# A helical minibinder against a DUF6527 family protein

The target is a DUF6527 family protein from Bacteroidota, or possibly one domain of it. None of these binders has been made or assayed, and all structures and outcomes are computed.

Target sequence: MMKFKHVFMTEIPQDPEQGILYVSIQYKVVVHLCACGCKNKVVTRLSPKDWELTFDGNGITLYPSIGNWNFKCQSHYWVKNNSIIDINDKPKVEKRKKKNFFSFFKLF

Starting design: NRRRRERAWQRALALLDRLEEEAGADTDLSQVFAVGYNIFGKAADARSRARFRRVVRRDFPKASDRSIDEVVDGVADVARQ

Folding the sequences together gives this model.
């Protein structure tokens, strides 16, 4: 189980560090580098319709889970009290139409 | 300055909300934002813009060209900070 640190700040750094949850209440986002190590930036918008942030004084919890389906890594995990909890699954692949699913993954 | 950067973030996220309203989507808007953010973080050129535009068109095939270009420009503006 991997554990991140968190920082409350206004501005999101241009080059975030691995292992840090950058929480901006003003921008209503949390940004981190993907927990899998691919170095993609993950953005979770804080809103009633997107992600809910809970802070208990010690750690950050985000609800719901984070699914990075547009990244090559396809990582899927919870952030609970700064801990990364992997959800080891794969997205369903739709085959009813010609999809550029493979090309989509190559974008990352 | 901080105010300009904040307005850029809020504008980009609002543009994505409007795109969803216009075209409908089962697409995670934060994930679409993140795709462009990562693309423009590596290179802020015409090739990167065209690449992200194709991602947005694929995820929102019924969206107008104007709405797509506004989203692309908005996300690029955020990444240039």
């Amino acid at each position: 189980m991997m554990k991140f640190k968190h920082v409350f700040m206004t501005e999101i750094p241009q080059d975030p560090e691995q292992g840090i949850l950058y929480v901006s209440i003003q921008y209503k986002v949390v940004v981190h580098l993907c927990a899998c190590g691919c170095k993609n930036k993950v953005v979770t918008r804080l809103s009633p319709k997107d992600w809910e942030l809970t802070f208990d004084g010690n750690g950050i919890t985000l609800y719901p889970s984070i699914g990075n389906w547009n990244f090559k890594c396809q990582s899927h995990y919870w952030v609970k009290n700064n801990s990364i909890i992997d959800i080891n699954d794969k997205p369903k692949v739709e085959k009813r139409k010609k999809k550029n699913f493979f090309s989509f993954f190559k974008l990352f | 300055n901080r105010r300009r950067r904040e307005r850029a973030w809020q504008r980009a996220l609002a543009l994505l909300d409007r795109l969803e309203e216009e075209a409908g989507a089962d697409t995670d808007l934060s994930q679409v934002f993140a795709v462009g953010y990562n693309i423009f973080g590596k290179a802020a050129d015409a090739r990167s813009r065209a690449r992200f535009r194709r991602v947005v068109r694929r995820d929102f095939p019924k969206a107008s060209d104007r709405s797509i270009d506004e989203v692309v420009d908005g996300v690029a503006d955020v990444a240039r900070q």

The 81-residue binder meets the target mainly through its first two helices. On helix 1, R2 and R5 lie against target E11, E6 meets target Q26 and Y27, W9 rests on target I12, Y27 and V29, and D17 pairs with target R45. Binder D28, in the following loop, and S30 touch target W51.

Along helix 2, F33, A34 and Y37 cover V43 on a target strand, while Q31 and V35 reach a target loop at N68 and N70. Binder S30 and N38 hydrogen-bond to the target's backbone. Every edit is to the binder and is made on the best design so far.

## 1. Q31→L

Q31, on helix 2, forms a hydrogen bond with target N68. With leucine in its place, predicted affinity falls sharply. The binder can no longer be placed reliably. Leucine has no polar group, so the lost hydrogen bond is a likely cause.

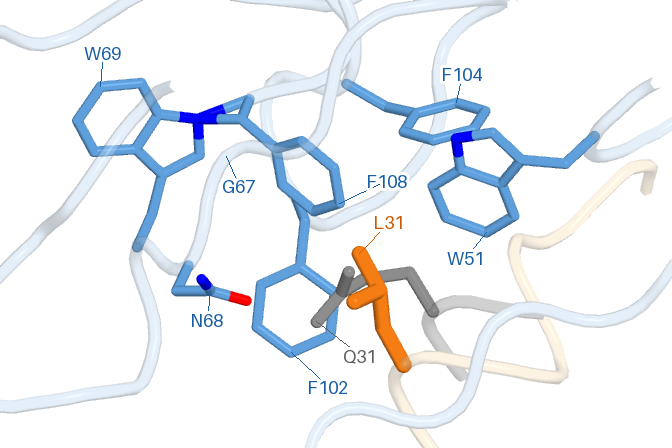
Q31→L near target W51, G67, N68 and W69, with the old side chain gray, the new one orange and target residues blue. In every panel, a dashed line is a polar contact in that particular model; a bond that most other predictions lack is treated as absent in the text.

## 2. E6→R

E6, on helix 1, lies against target Q26 and Y27 and hydrogen-bonds to Q26. Predicted affinity is about the same, and the starting design stays. Arginine keeps the packing without the hydrogen bond, which suggests that neither that bond nor the sign of the charge matters much.

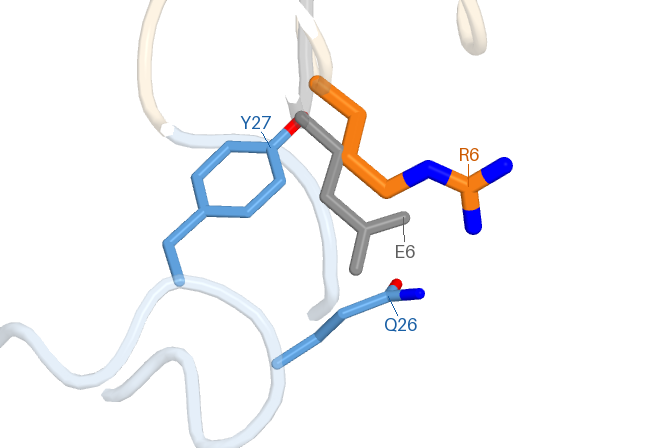
E6→R beside target Q26 and Y27.

## 3. D17→A

D17, farther along helix 1, makes a salt bridge with target R45. The edit brings a large fall in predicted affinity. Alanine hardly reaches R45, and a new contact between binder A34 and target F71 does not compensate. The charge pair probably anchors this part of the helix.

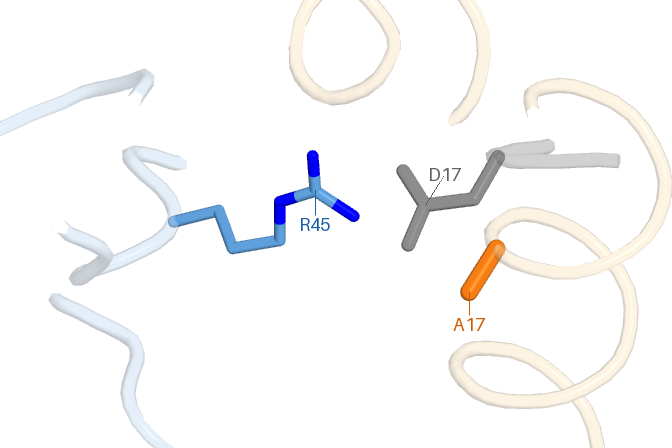
D17→A beside target R45.

## 4. N38→Q

N38, on helix 2, sits against target N40 and K41 and hydrogen-bonds to the K41 backbone. Predicted affinity falls steeply, and the modelled binding position becomes uncertain. Glutamine offers the same amide one carbon farther out, perhaps too far for a backbone partner with little freedom to move.

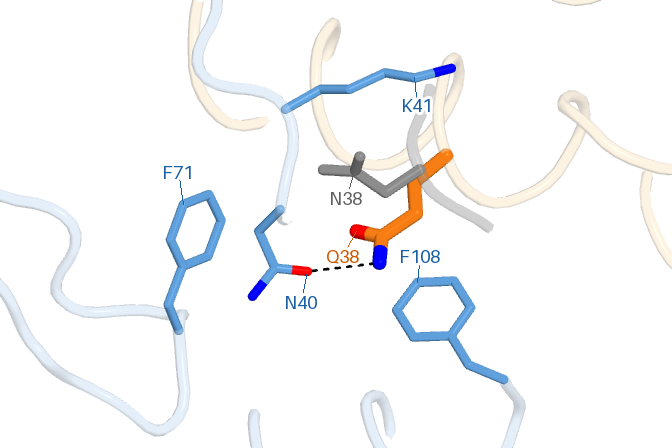
N38→Q with target N40, K41, F71 and F108.

## 5. Q81→F

Q81, the binder's C-terminal residue, only grazes target Q14. Predicted affinity falls. Phenylalanine makes the same marginal contact, so the contacts do not explain the loss.

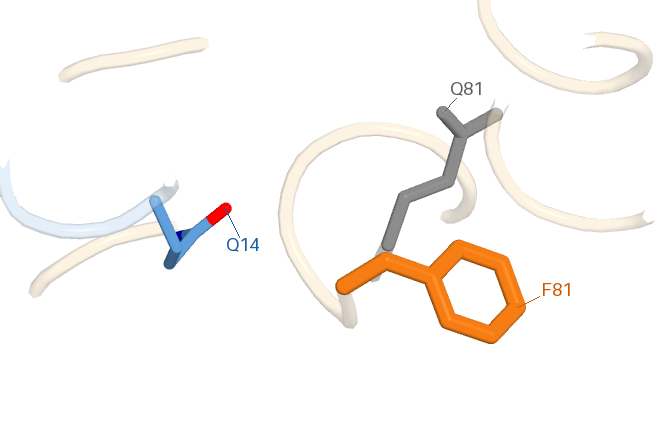
Q81→F near target Q14.

## 6. R2→Y and D17→G

Both positions are on helix 1, where R2 rests on target E11 and D17 pairs with target R45. Predicted affinity falls a long way, and no dependable arrangement of the complex emerges. Given design 3, losing the salt bridge could be enough, and glycine also tends to destabilize helices. The effect of tyrosine cannot be separated out.

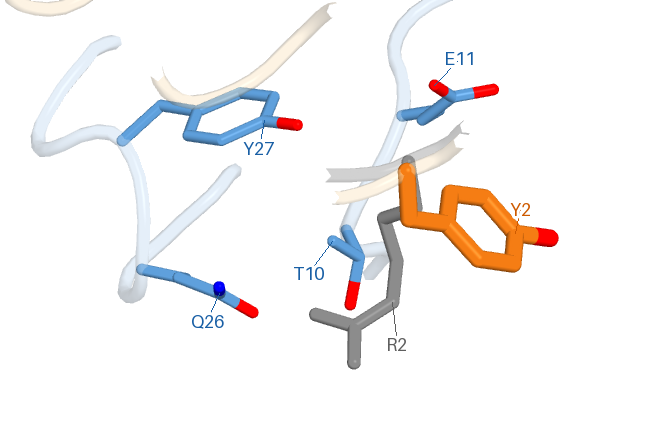
R2→Y with target T10, E11, Q26 and Y27.

## 7. A79→I

A79, on helix 4, is just within reach of target Q14. The fall in predicted affinity is large, and the binder's placement is unresolved. So faint an original contact offers no explanation, though a bulkier, β-branched side chain might disturb the binder's own fold.

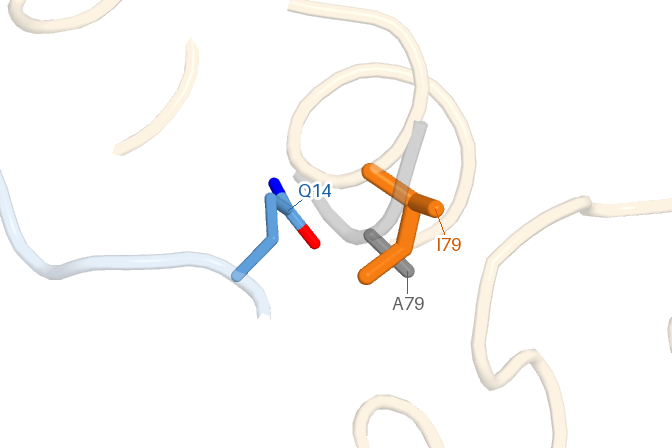
A79→I near target Q14.

## 8. F33→Y and R58→N

F33, on helix 2, covers target V43, while R58, on helix 3, has no lasting contact with the target. Predicted affinity falls heavily, leaving no trustworthy view of the new contacts. A hydroxyl may be costly to bury against valine, but either edit could be responsible.

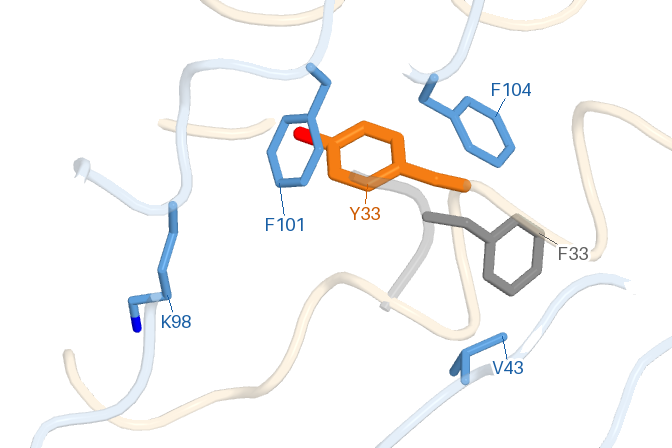
F33→Y with target V43, K98, F101 and F104.

## 9. R58→K and D59→E

These neighbours lie on helix 3. R58 has no regular target partner, and D59 brushes target N70 and F104. Predicted affinity rises, and this replaces the starting design as the best design so far.

Neither new side chain holds a steady target contact here, but binder Q31 gains a hydrogen bond to the backbone of target N70. Both edits preserve charge, so the benefit may come indirectly, through a small adjustment of the helices. Neither can be credited alone.

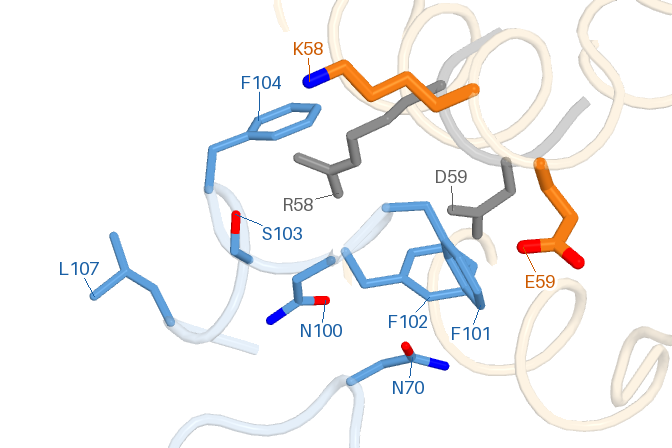
R58→K and D59→E with target N70, N100, F101 and F104.

## 10. A79→V

Binder A79 still makes only glancing contact with target Q14. Predicted affinity falls far below that of design 9. Valine touches Q14 just as lightly, so the interface gives no clear reason. Like isoleucine, it is β-branched and less suited to a helix than alanine, which may point to a problem within the binder.

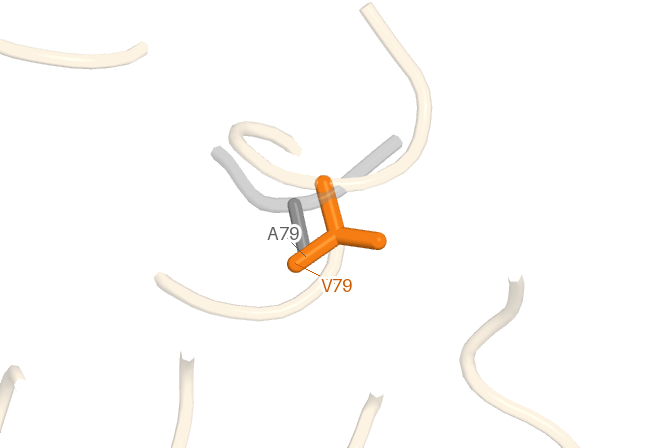
A79→V, with no target residue close enough to be drawn.

## 11. N38→Y

Binder N38 retains its packing against target N40 and K41 and its bond to the K41 backbone. With tyrosine, predicted affinity falls sharply, and the complex is poorly defined. Together with the glutamine result, this suggests that the site needs a short side chain with a precisely placed polar group.

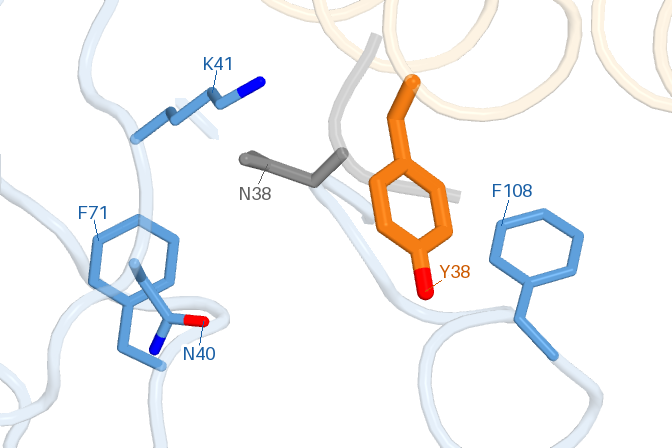
N38→Y with target N40, K41, F71 and F108.

## 12. D17→L

Binder D17 supplies the negative charge opposite target R45. Predicted affinity falls greatly, and the binder finds no reliable position. Leucine favors helices and offers more surface than alanine or glycine, yet all three lack a carboxylate. That shared loss is the simplest explanation.

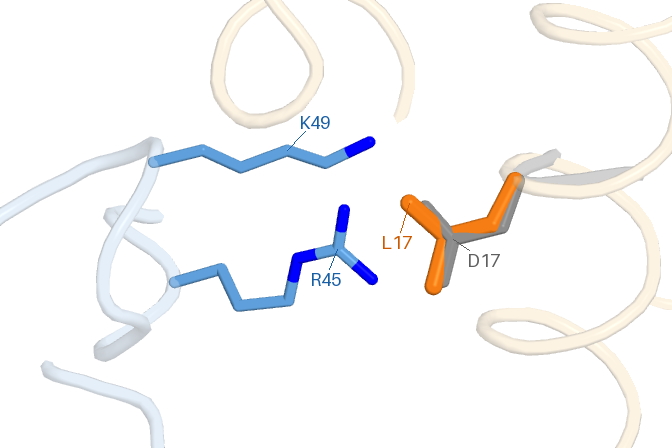
D17→L, laid onto the earlier design's pose, with target R45 and K49.

## 13. Q31→H

In the best design so far, Q31 lies against target N68 and N70 and hydrogen-bonds to the N70 backbone. A steep fall in predicted affinity follows the edit, and the new contacts are too uncertain to read. Histidine can form hydrogen bonds, unlike leucine, so polarity alone seems insufficient. This target loop probably requires glutamine's reach and flexibility as well.

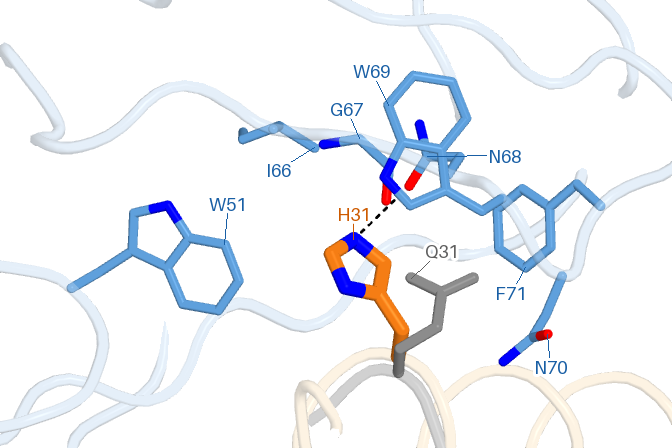
Q31→H with target W51 and the stretch from I66 to F71.

## 14. E6→L

Binder E6 rests against target Q26 and Y27, hydrogen-bonding to Q26 through its side chain and to Y27 through its backbone. Predicted affinity rises greatly, and L6 is carried forward with K58 and E59.

Leucine keeps the packing on both residues, although the bond to Q26 is gone and binder R2 loses a contact with target T10. Since glutamate and arginine fare alike, the gain probably comes from setting an uncharged, hydrophobic side chain against the tyrosine ring, where it sheds water more easily than either charged residue.

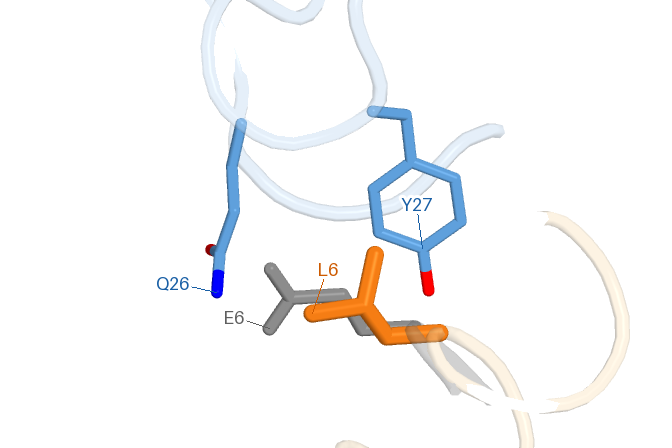
E6→L beside target Q26 and Y27.

## 15. L13→F

L13 sits between W9 and D17 on the same face of helix 1 and touches target R45. Predicted affinity rises, making this the best design so far. Phenylalanine also lies against R45. Its ring may offer broader packing or a cation–π interaction with the arginine.

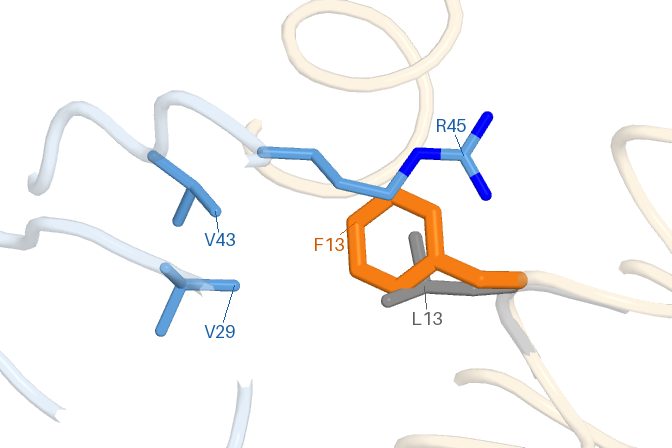
L13→F with target V29, V43 and R45.

## 16. Q81→T

Binder Q81 remains at the fringe of the interface, scarcely meeting target Q14. Predicted affinity is essentially unchanged, and the edit is not kept. Threonine is equally peripheral. The terminus appears to tolerate a small polar residue better than the aromatic ring of design 5.

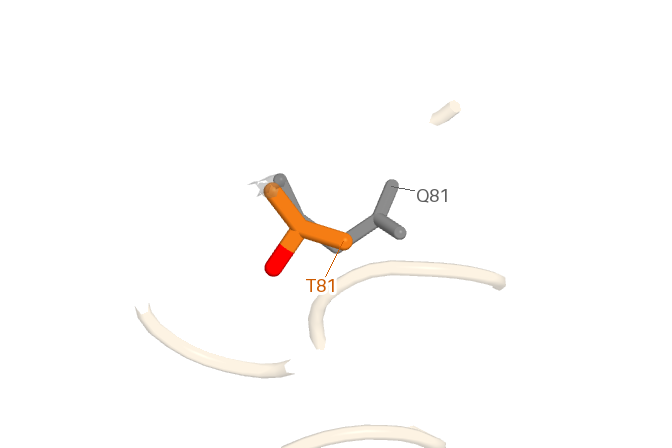
Q81→T, with no target residue near enough to be shown.

## 17. E20→D and E59→D

In the best design so far, E20 on helix 1 forms a salt bridge with target K49, and E59 on helix 3 now forms one with target R96. Predicted affinity holds about level, and neither edit is carried forward.

D20 pairs with target K98 instead, and D59 hydrogen-bonds to target N70. The shorter acids may simply trade partners at little cost, although opposing effects of the two edits cannot be excluded.

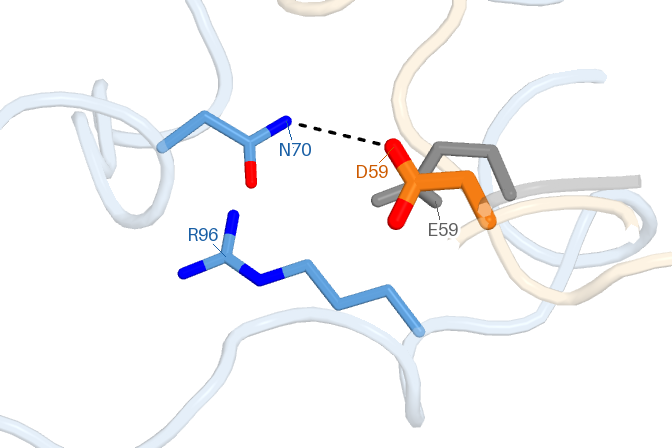
E59→D with target N70 and R96.

## The resulting design

Design 15 is the best overall, carrying E6→L, L13→F, R58→K and D59→E. Its predicted affinity is far above that of the starting design, and its interface is modelled with confidence.

Final sequence: NRRRRLRAWQRAFALLDRLEEEAGADTDLSQVFAVGYNIFGKAADARSRARFRRVVRKEFPKASDRSIDEVVDGVADVARQ

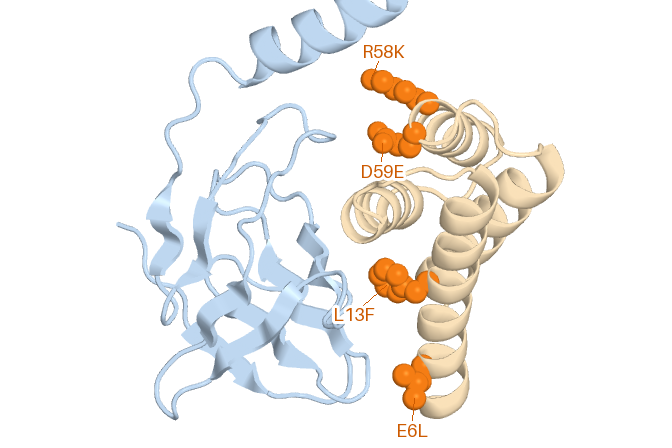
The final complex, with the target pale blue, the binder pale orange and the side chains that differ from the start as orange spheres.

## What this target wants from a binder

On helix 1, the predictions favor a hydrophobic stripe followed by an acid: leucine at position 6 against target Q26 and Y27, phenylalanine at 13 against target R45, and aspartate at 17 pairing with target R45 and K49. On helix 2, they favor two amides of particular lengths, glutamine at 31 for the target loop around N68 and N70, and asparagine at 38 for the backbone of target K41.

Binder W9 and F33 cover hydrophobic target surface at V29 and V43 respectively, although no design isolates their contributions. Binder K58 and E59 are favored as a pair, for uncertain reasons.

The predictions argue against removing the binder's negative charge at 17, or replacing its amides at 31 and 38, even with other polar residues. They also disfavor β-branched residues at 79 and phenylalanine at 81, although both positions hardly meet the target.